# Substitutions in a minibinder against a Sphingobium STAS/SEC14 protein

A methionine on a surface helix, flanked by leucine, proline and tryptophan, marks the binding site on this STAS/SEC14 domain-containing protein from Sphingobium. Structures and outcomes here are computed rather than measured, with each effect resting on how a predicted interface scores.

Target sequence: MVEIDLLSDPDGIMAIFASGQWELVDVDLLYRNLRIELSRRRAHGRPIRILFDITEALRPSEAVAARTLWQMQRTFQPSDRVAILTNDIDQKKRLRLLLESTNVAVFSSKLPSEMWLTSDIDRPY

Starting 88-residue binder: MSIERKIFRLFKSSPFSPEDLTEFFRKVKEEYPSVFSGDRFKELKKILEKDGGKDTKRAFILLFEYLDDRGIDFFSFLIELVKEREKR

The predicted pose of the binder on its target:
Amino acid sequence: MVEIDLLSDPDGIMAIFASGQWELVDVDLLYRNLRIELSRRRAHGRPIRILFDITEALRPSEAVAARTLWQMQRTFQPSDRVAILTNDIDQKKRLRLLLESTNVAVFSSKLPSEMWLTSDIDRPY
Amino acid sequence: MSIERKIFRLFKSSPFSPEDLTEFFRKVKEEYPSVFSGDRFKELKKILEKDGGKDTKRAFILLFEYLDDRGIDFFSFLIELVKEREKR
């Protein structure tokens, strides 16, 4: 199940919560809805800062992971920031290798992820 | 306001001072005397020295990731630090 919290907290972070088993259709539906919301925020001149909380999600299949990467590449601009939050240290290490980017970073604790999302610091690790 | 929200706002609105960074190091080292040794810390130290030690917020983020990778609850030390600052 995927849930987008469209009510930004006062710090301008958009939260996305993922749980359970993901399929290709879930990824495509998420990114279709996300692009609509991002277009609205860009129209108001607000920076895009996303906390993508996957702490309750099952590890995706390779096909789902590849589709997600493709959607990310076509959705996010270099000025956007995306923090992925996982509670598994091994998953954090694996995702950090997979996602070699200056604007997408992986964390296992919420505080440093929020600090980075709201800062002008390029690399959190 | 909760202490967690207060801590986040402190990092967002203004950086912690170099004195806060020094006190954070001291608190962690008291509980975990060997945590700031080994090859992984040497790499972190090189990064902090290359930055010139001028960005305390970046230093804290890097330290939090260092401690988190070792399973250390860095947040408990931050709570103590903030509470002690408020008494002063």
């Amino acid at each position: 199940m995927v849930e987008i919290d469209l009510l930004s907290d006062p710090d301008g972070i958009m939260a996305i919560f993922a749980s359970g088993q993901w399929e290709l259709v879930d990824v495509d539906l998420l990114y279709r809805n996300l692009r609509i919301e991002l277009s609205r925020r860009r129209a108001h001149g607000r920076p895009i800062r996303i906390l993508f909380d996957i702490t309750e999600a099952l590890r995706p299949s390779e096909a789902v992971a590849a589709r997600t990467l493709w959607q990310m590449q076509r959705t996010f601009q270099p000025s956007d920031r995306v923090a992925i939050l996982t509670n598994d240290i091994d998953q954090k290490k694996r995702l950090r290798l997979l996602l070699e980017s200056t604007n997408v970073a992986v964390f296992s604790s919420k505080l440093p992820s929020e600090m980075w999302l709201t800062s002008d610091i390029d690399r959190p690790y | 306001m909760s202490i967690e929200r207060k801590i986040f706002r402190l990092f967002k609105s203004s950086p912690f001072s170099p004195e806060d960074l020094t006190e954070f190091f001291r608190k962690v080292k008291e509980e975990y005397p060997s945590v700031f040794s080994g090859d992984r810390f040497k790499e972190l130290k090189k990064i902090l020295e290359k930055d010139g030690g001028k960005d305390t917020k970046r230093a804290f983020i890097l330290l939090f990731e260092y401690l988190d990778d070792r399973g250390i609850d860095f947040f408990s030390f931050l709570i103590e630090l903030v509470k002690e600052r408020e008494k002063r």

The target's methionine is M115, and the binder approaches it mainly through helices 1 and 4. Each variant is compared with the template, the best design so far, from which it is made.

## E65->A + F74->M

E65->A + F74->M is predicted to weaken binding greatly, leaving no reliable pose. In the template, E65 on helix 4 forms salt bridges with target K92 and R96, while F74 on helix 5 rests on target S109 and P112. Alanine lacks the charge and methionine the ring, so either could be responsible.

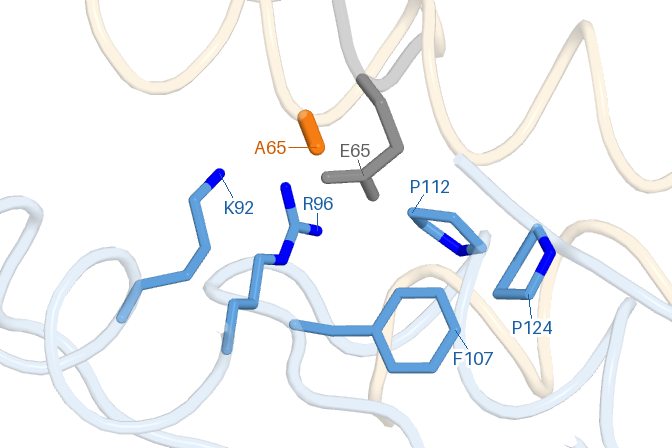
E65->A overlaid on the template pose, with the old side chain gray, the new one orange, and target residues including K92 and R96 blue. These views use one predicted model apiece and draw its polar contacts as dashes; a bond that most other predictions lack is treated as absent in the text.

## D55->K

D55->K scores far below the template and cannot be placed confidently. Loop residue D55 only grazes target I121, which does not explain the loss. Reversing a charge near the binder's own K54, K57 and R58 may unsettle the loop.

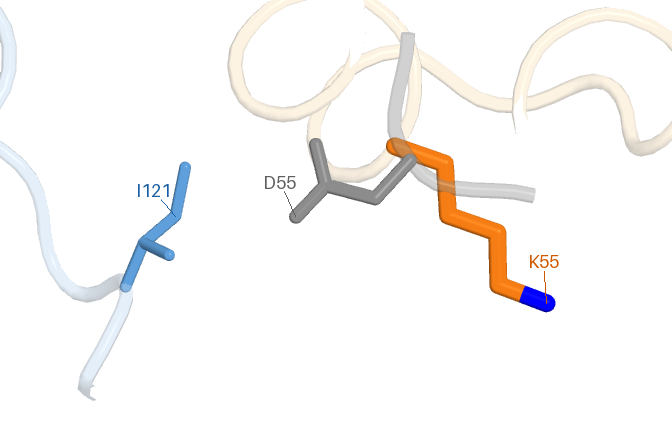
D55->K beside target I121.

## D55->E + E65->Q + F74->W

With D55->E + E65->Q + F74->W, affinity is expected to fall sharply, and the pose is uncertain. Glutamine resembles E65 in shape but offers target K92 and R96 no charge. That is a plausible cause, though the longer loop residue and bulkier ring may contribute.

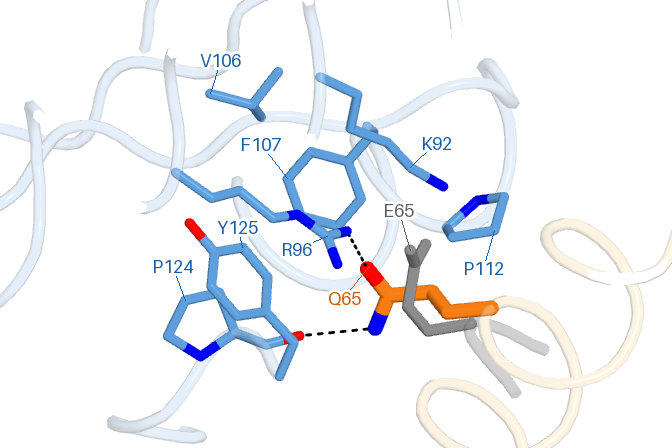
E65->Q with target K92, R96 and F107.

## F8->N + R58->I

F8->N + R58->I scores much lower, without a dependable pose. F8 on helix 1 lies against target D11, L111, E114 and T118, a surface that small, polar asparagine probably covers poorly. R58 on helix 4 touches target I121, and the effect of its replacement cannot be separated.

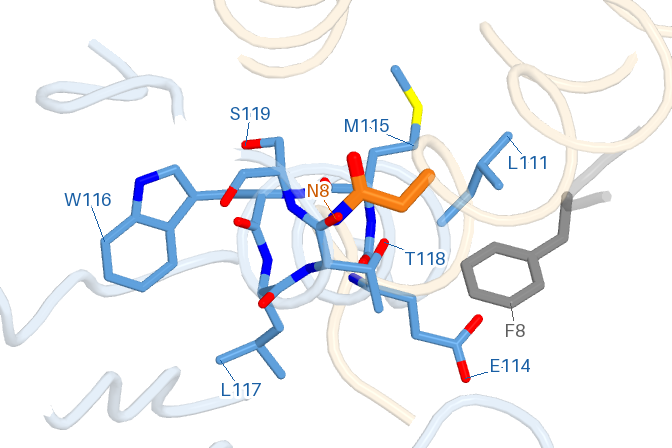
F8->N overlaid on the template pose near target L111, E114 and T118.

## F11->I

F11->I is predicted to weaken binding severely, and no convincing complex emerges. F11 on helix 1 packs against target M115. Isoleucine is also hydrophobic, but it branches close to the backbone and may fit awkwardly here.

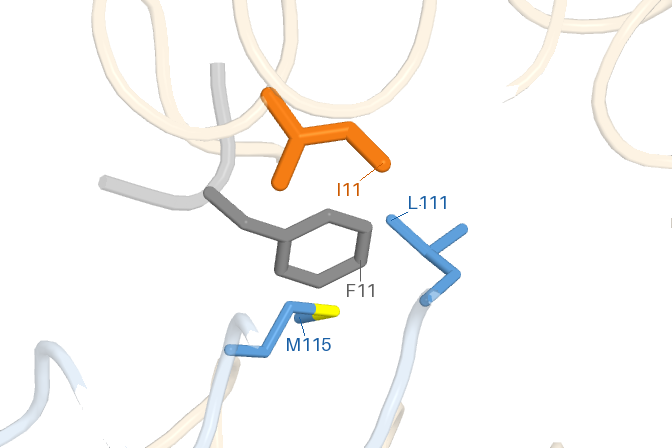
F11->I near target L111 and M115.

## R5->L + R58->A + I61->M

R5->L + R58->A + I61->M falls far below the template, with no trustworthy pose. R5 on helix 1 has no stable target contact, R58 meets target I121, and I61 on helix 4 nestles against target M115, W116 and P124. Flexible methionine might fill that space less well, but no substitution is isolated.

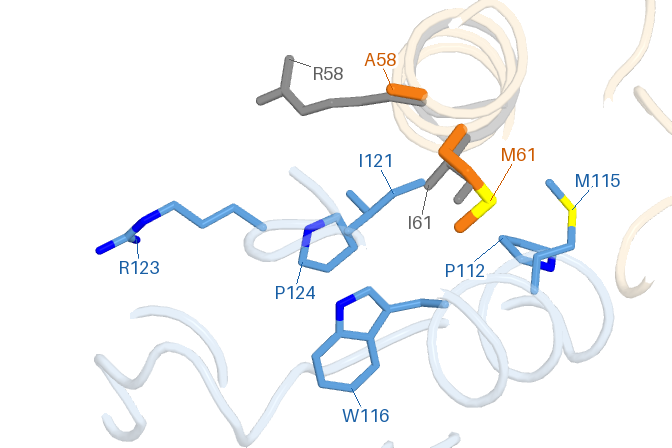
I61->M and R58->A overlaid on the template pose near target M115, W116, I121 and P124.

## F11->Y + R40->A + F75->L

F11->Y + R40->A + F75->L is expected to enhance affinity and becomes the template. Tyrosine preserves the ring against target M115. Position 40 on helix 3 stays outside the interface, and position 75 on helix 5 gives up its contact with target L111. Binder E4 gains a hydrogen bond to the L111 backbone, suggesting a helpful shift, though no single substitution can take credit.

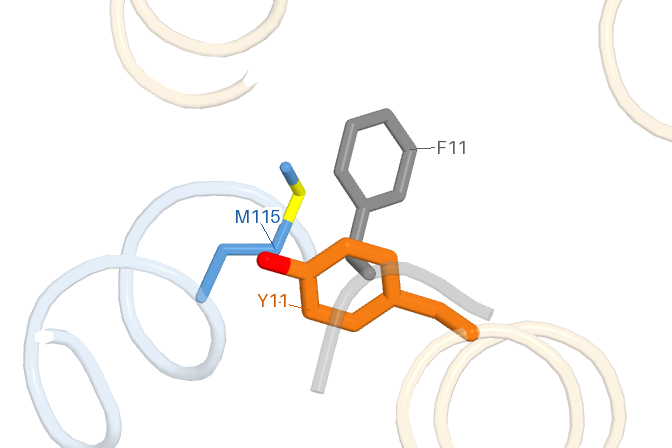
F11->Y beside target M115.

## F8->E

F8->E is predicted to reduce affinity drastically, and the model loses confidence in the pose. The template's ring covers target L111, E114, M115 and T118. Glutamate probably both sacrifices this packing and repels target E114, consistent with the earlier result for polar asparagine.

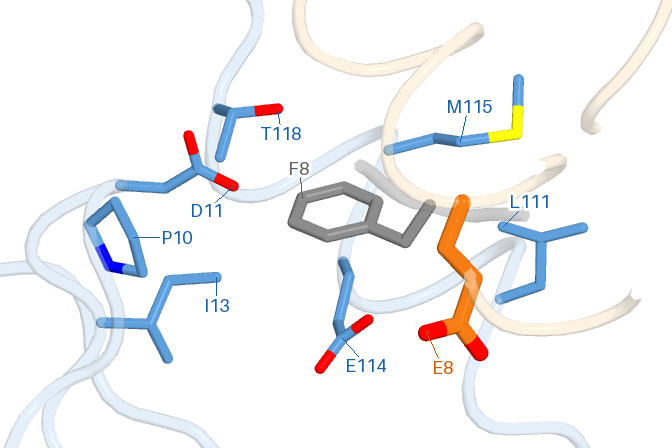
F8->E among target D11, L111, E114, M115 and T118.

## E4->F + F8->W + I61->V

E4->F + F8->W + I61->V scores far lower and has no reliable placement. Phenylalanine cannot supply the side-chain hydrogen bond from E4, on helix 1, to the backbone of target L111. Tryptophan may crowd position 8, and valine may leave a gap against target P112, M115 and W116. Any of these could matter.

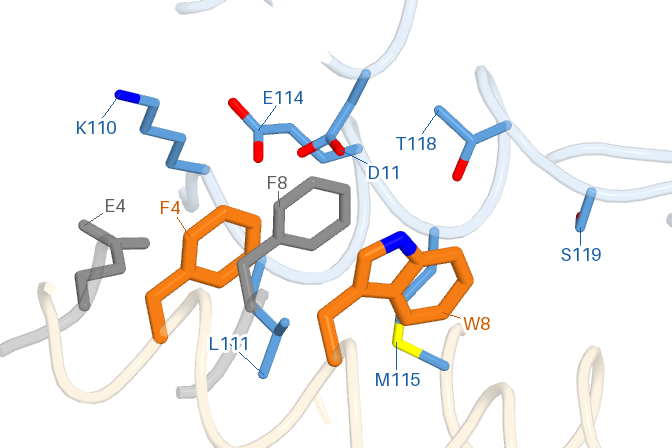
F8->W and E4->F near target K110, L111, E114 and M115.

## F60->K + E65->D + D68->A

Predicted binding is much weaker with F60->K + E65->D + D68->A, whose pose is unresolved. On helix 4, F60 only brushes target M115, while D68 makes hydrogen bonds to target S108 and S109 that alanine cannot. Aspartate at 65 keeps the charge but may not reach target K92 and R96. The individual costs are unknown.

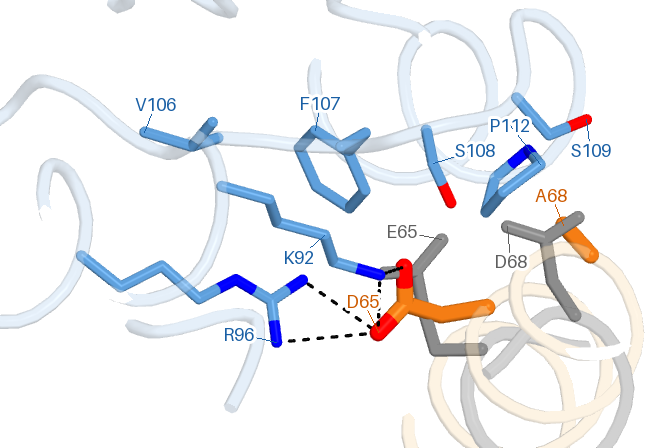
E65->D and D68->A near target K92, R96, S108 and S109.

## K54->A

K54->A scores about level with the template, which is retained. Neither side chain at this loop position holds a lasting target contact, so the lysine appears dispensable.

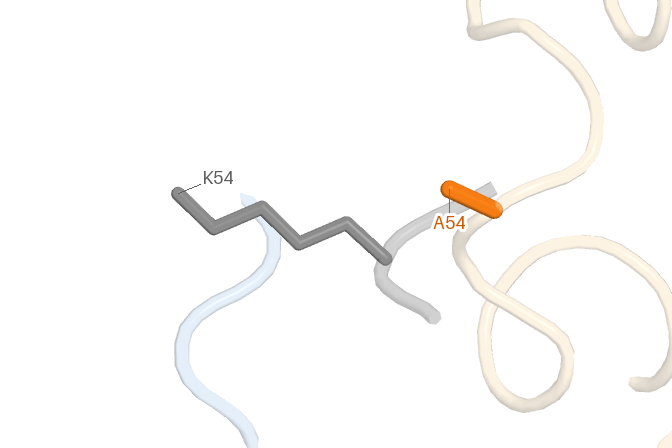
K54->A with the template laid onto the variant's pose and no target residue close enough to draw.

## E4->R

E4->R leaves predicted binding essentially unchanged and is not kept. Arginine loses the hydrogen bond to the target L111 backbone but packs on K110 and L111 and forms a salt bridge with E114. It also brings positive charge near target K110, so gains and losses may cancel.

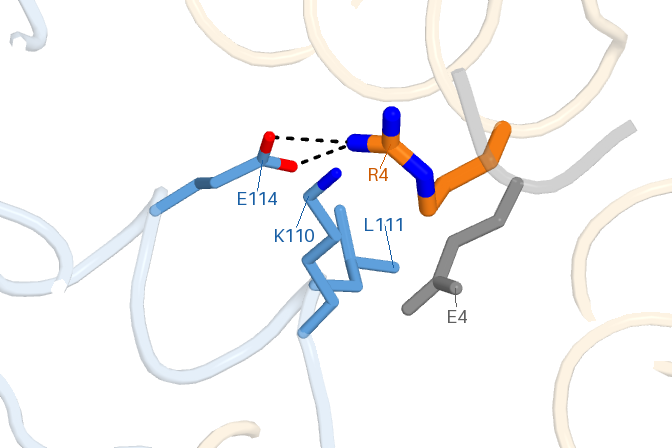
E4->R with target K110, L111 and E114.

## Y11->A

Y11->A is expected to make little difference to affinity, so tyrosine stays. The contact with target M115 disappears, and binder F74 gains packing on target L111 as F8 loses it. The ring is evidently optional in this template. The earlier isoleucine result may therefore reflect an awkward shape or the different background more than a missing ring.

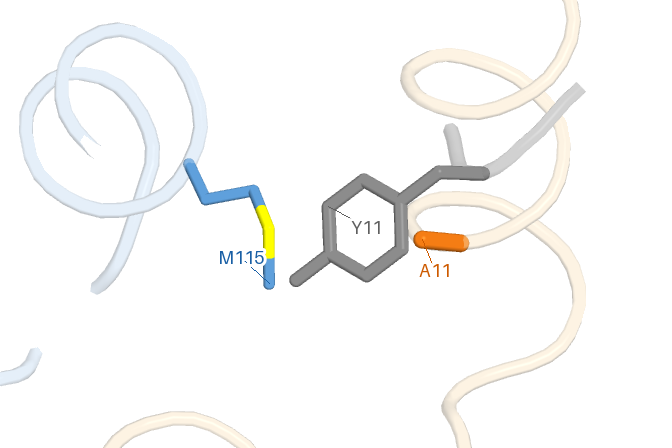
Y11->A beside target M115.

## R58->L

R58->L is predicted to strengthen binding and is carried forward. Leucine keeps the packing on target I121 while forfeiting a hydrogen bond to the target R123 backbone. Binder I7 now touches target L111, and L62 moves from target Y125 to P124, while E4 loses its hydrogen bond and I61 its contact with target P112.

A nonpolar side chain plausibly suits the nonpolar I121. Isoleucine and alanine appeared here only alongside other substitutions, so their own effects remain unknown.

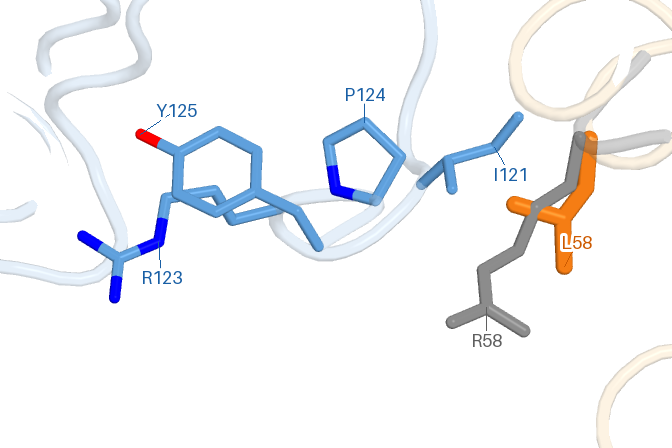
R58->L near target I121, R123, P124 and Y125.

## L62->V + D69->E

L62->V + D69->E scores far above the template and replaces it. Both helix 4 positions keep their target partners, with V62 against P124 and E69 paired with K92. Binder E4 recovers its hydrogen bond to target L111 and packs on K110 and L111, although I7 leaves L111 and F8 leaves target T118. A smaller hydrophobe and a longer acid may seat the helix better, but neither is tested alone.

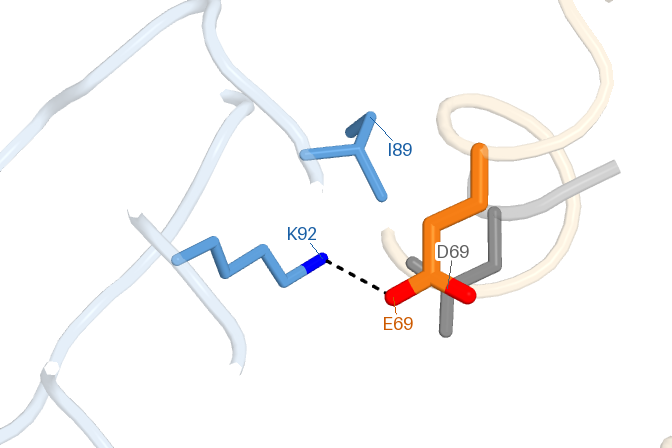
D69->E near target I89 and K92.

## S13->R + F74->Y

S13->R + F74->Y has no appreciable effect on predicted binding, and the template stands. Position 13 on helix 1 stays clear of the target. Y74 keeps the packing on target S109 and L111 and adds a hydrogen bond to S109, but binder E65 and D68 lose theirs to that serine. The hydroxyl seems merely to exchange one interaction for others.

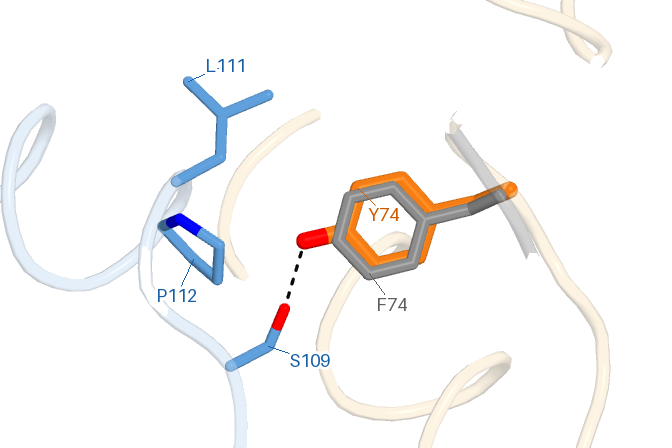
F74->Y with target S109, L111 and P112.

## The resulting design

The best design carries F11->Y + R40->A + R58->L + L62->V + D69->E + F75->L. It scores far above the starting binder and has a confidently predicted interface.

Final sequence: MSIERKIFRLYKSSPFSPEDLTEFFRKVKEEYPSVFSGDAFKELKKILEKDGGKDTKLAFIVLFEYLDERGIDFLSFLIELVKEREKR

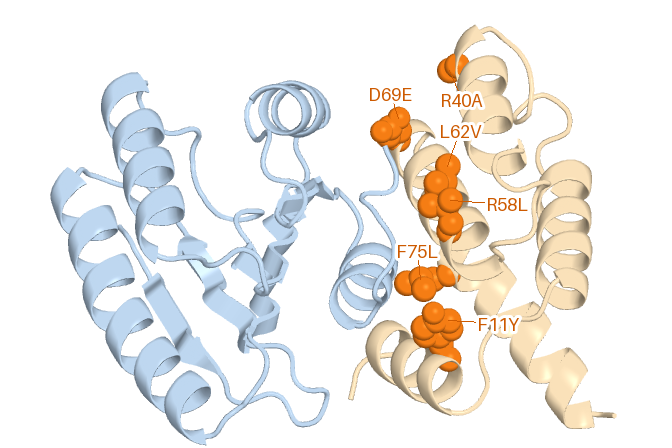
The final complex, with the target pale blue, the binder pale orange and side chains that differ from the start as orange spheres.

## What the target asks of a binder

The predictions favor hydrophobic cover for the target's L111, P112, M115 and W116, supplied by binder F8, I61, F64 and F74. Phenylalanine at 8 has the most direct support, whereas position 11 accepts tyrosine or alanine and position 74 tolerates tyrosine. Against target I121 and P124, the favored side chains are aliphatic: leucine at 58 and, together with E69, valine at 62.

Around this patch, the models favor complementary polar groups. Binder E65 and E69 meet target K92, E65 also reaches R96, and D68 hydrogen-bonds to S108 and S109. On helix 1, basic R5, R9 and K12 pair with the target's acidic D11, and R5 also with D9 and E114.

The predictions argue against glutamate at 8, isoleucine at 11 and lysine at 55. Shortening or neutralizing E65 also looks risky, although every such variant carries other substitutions.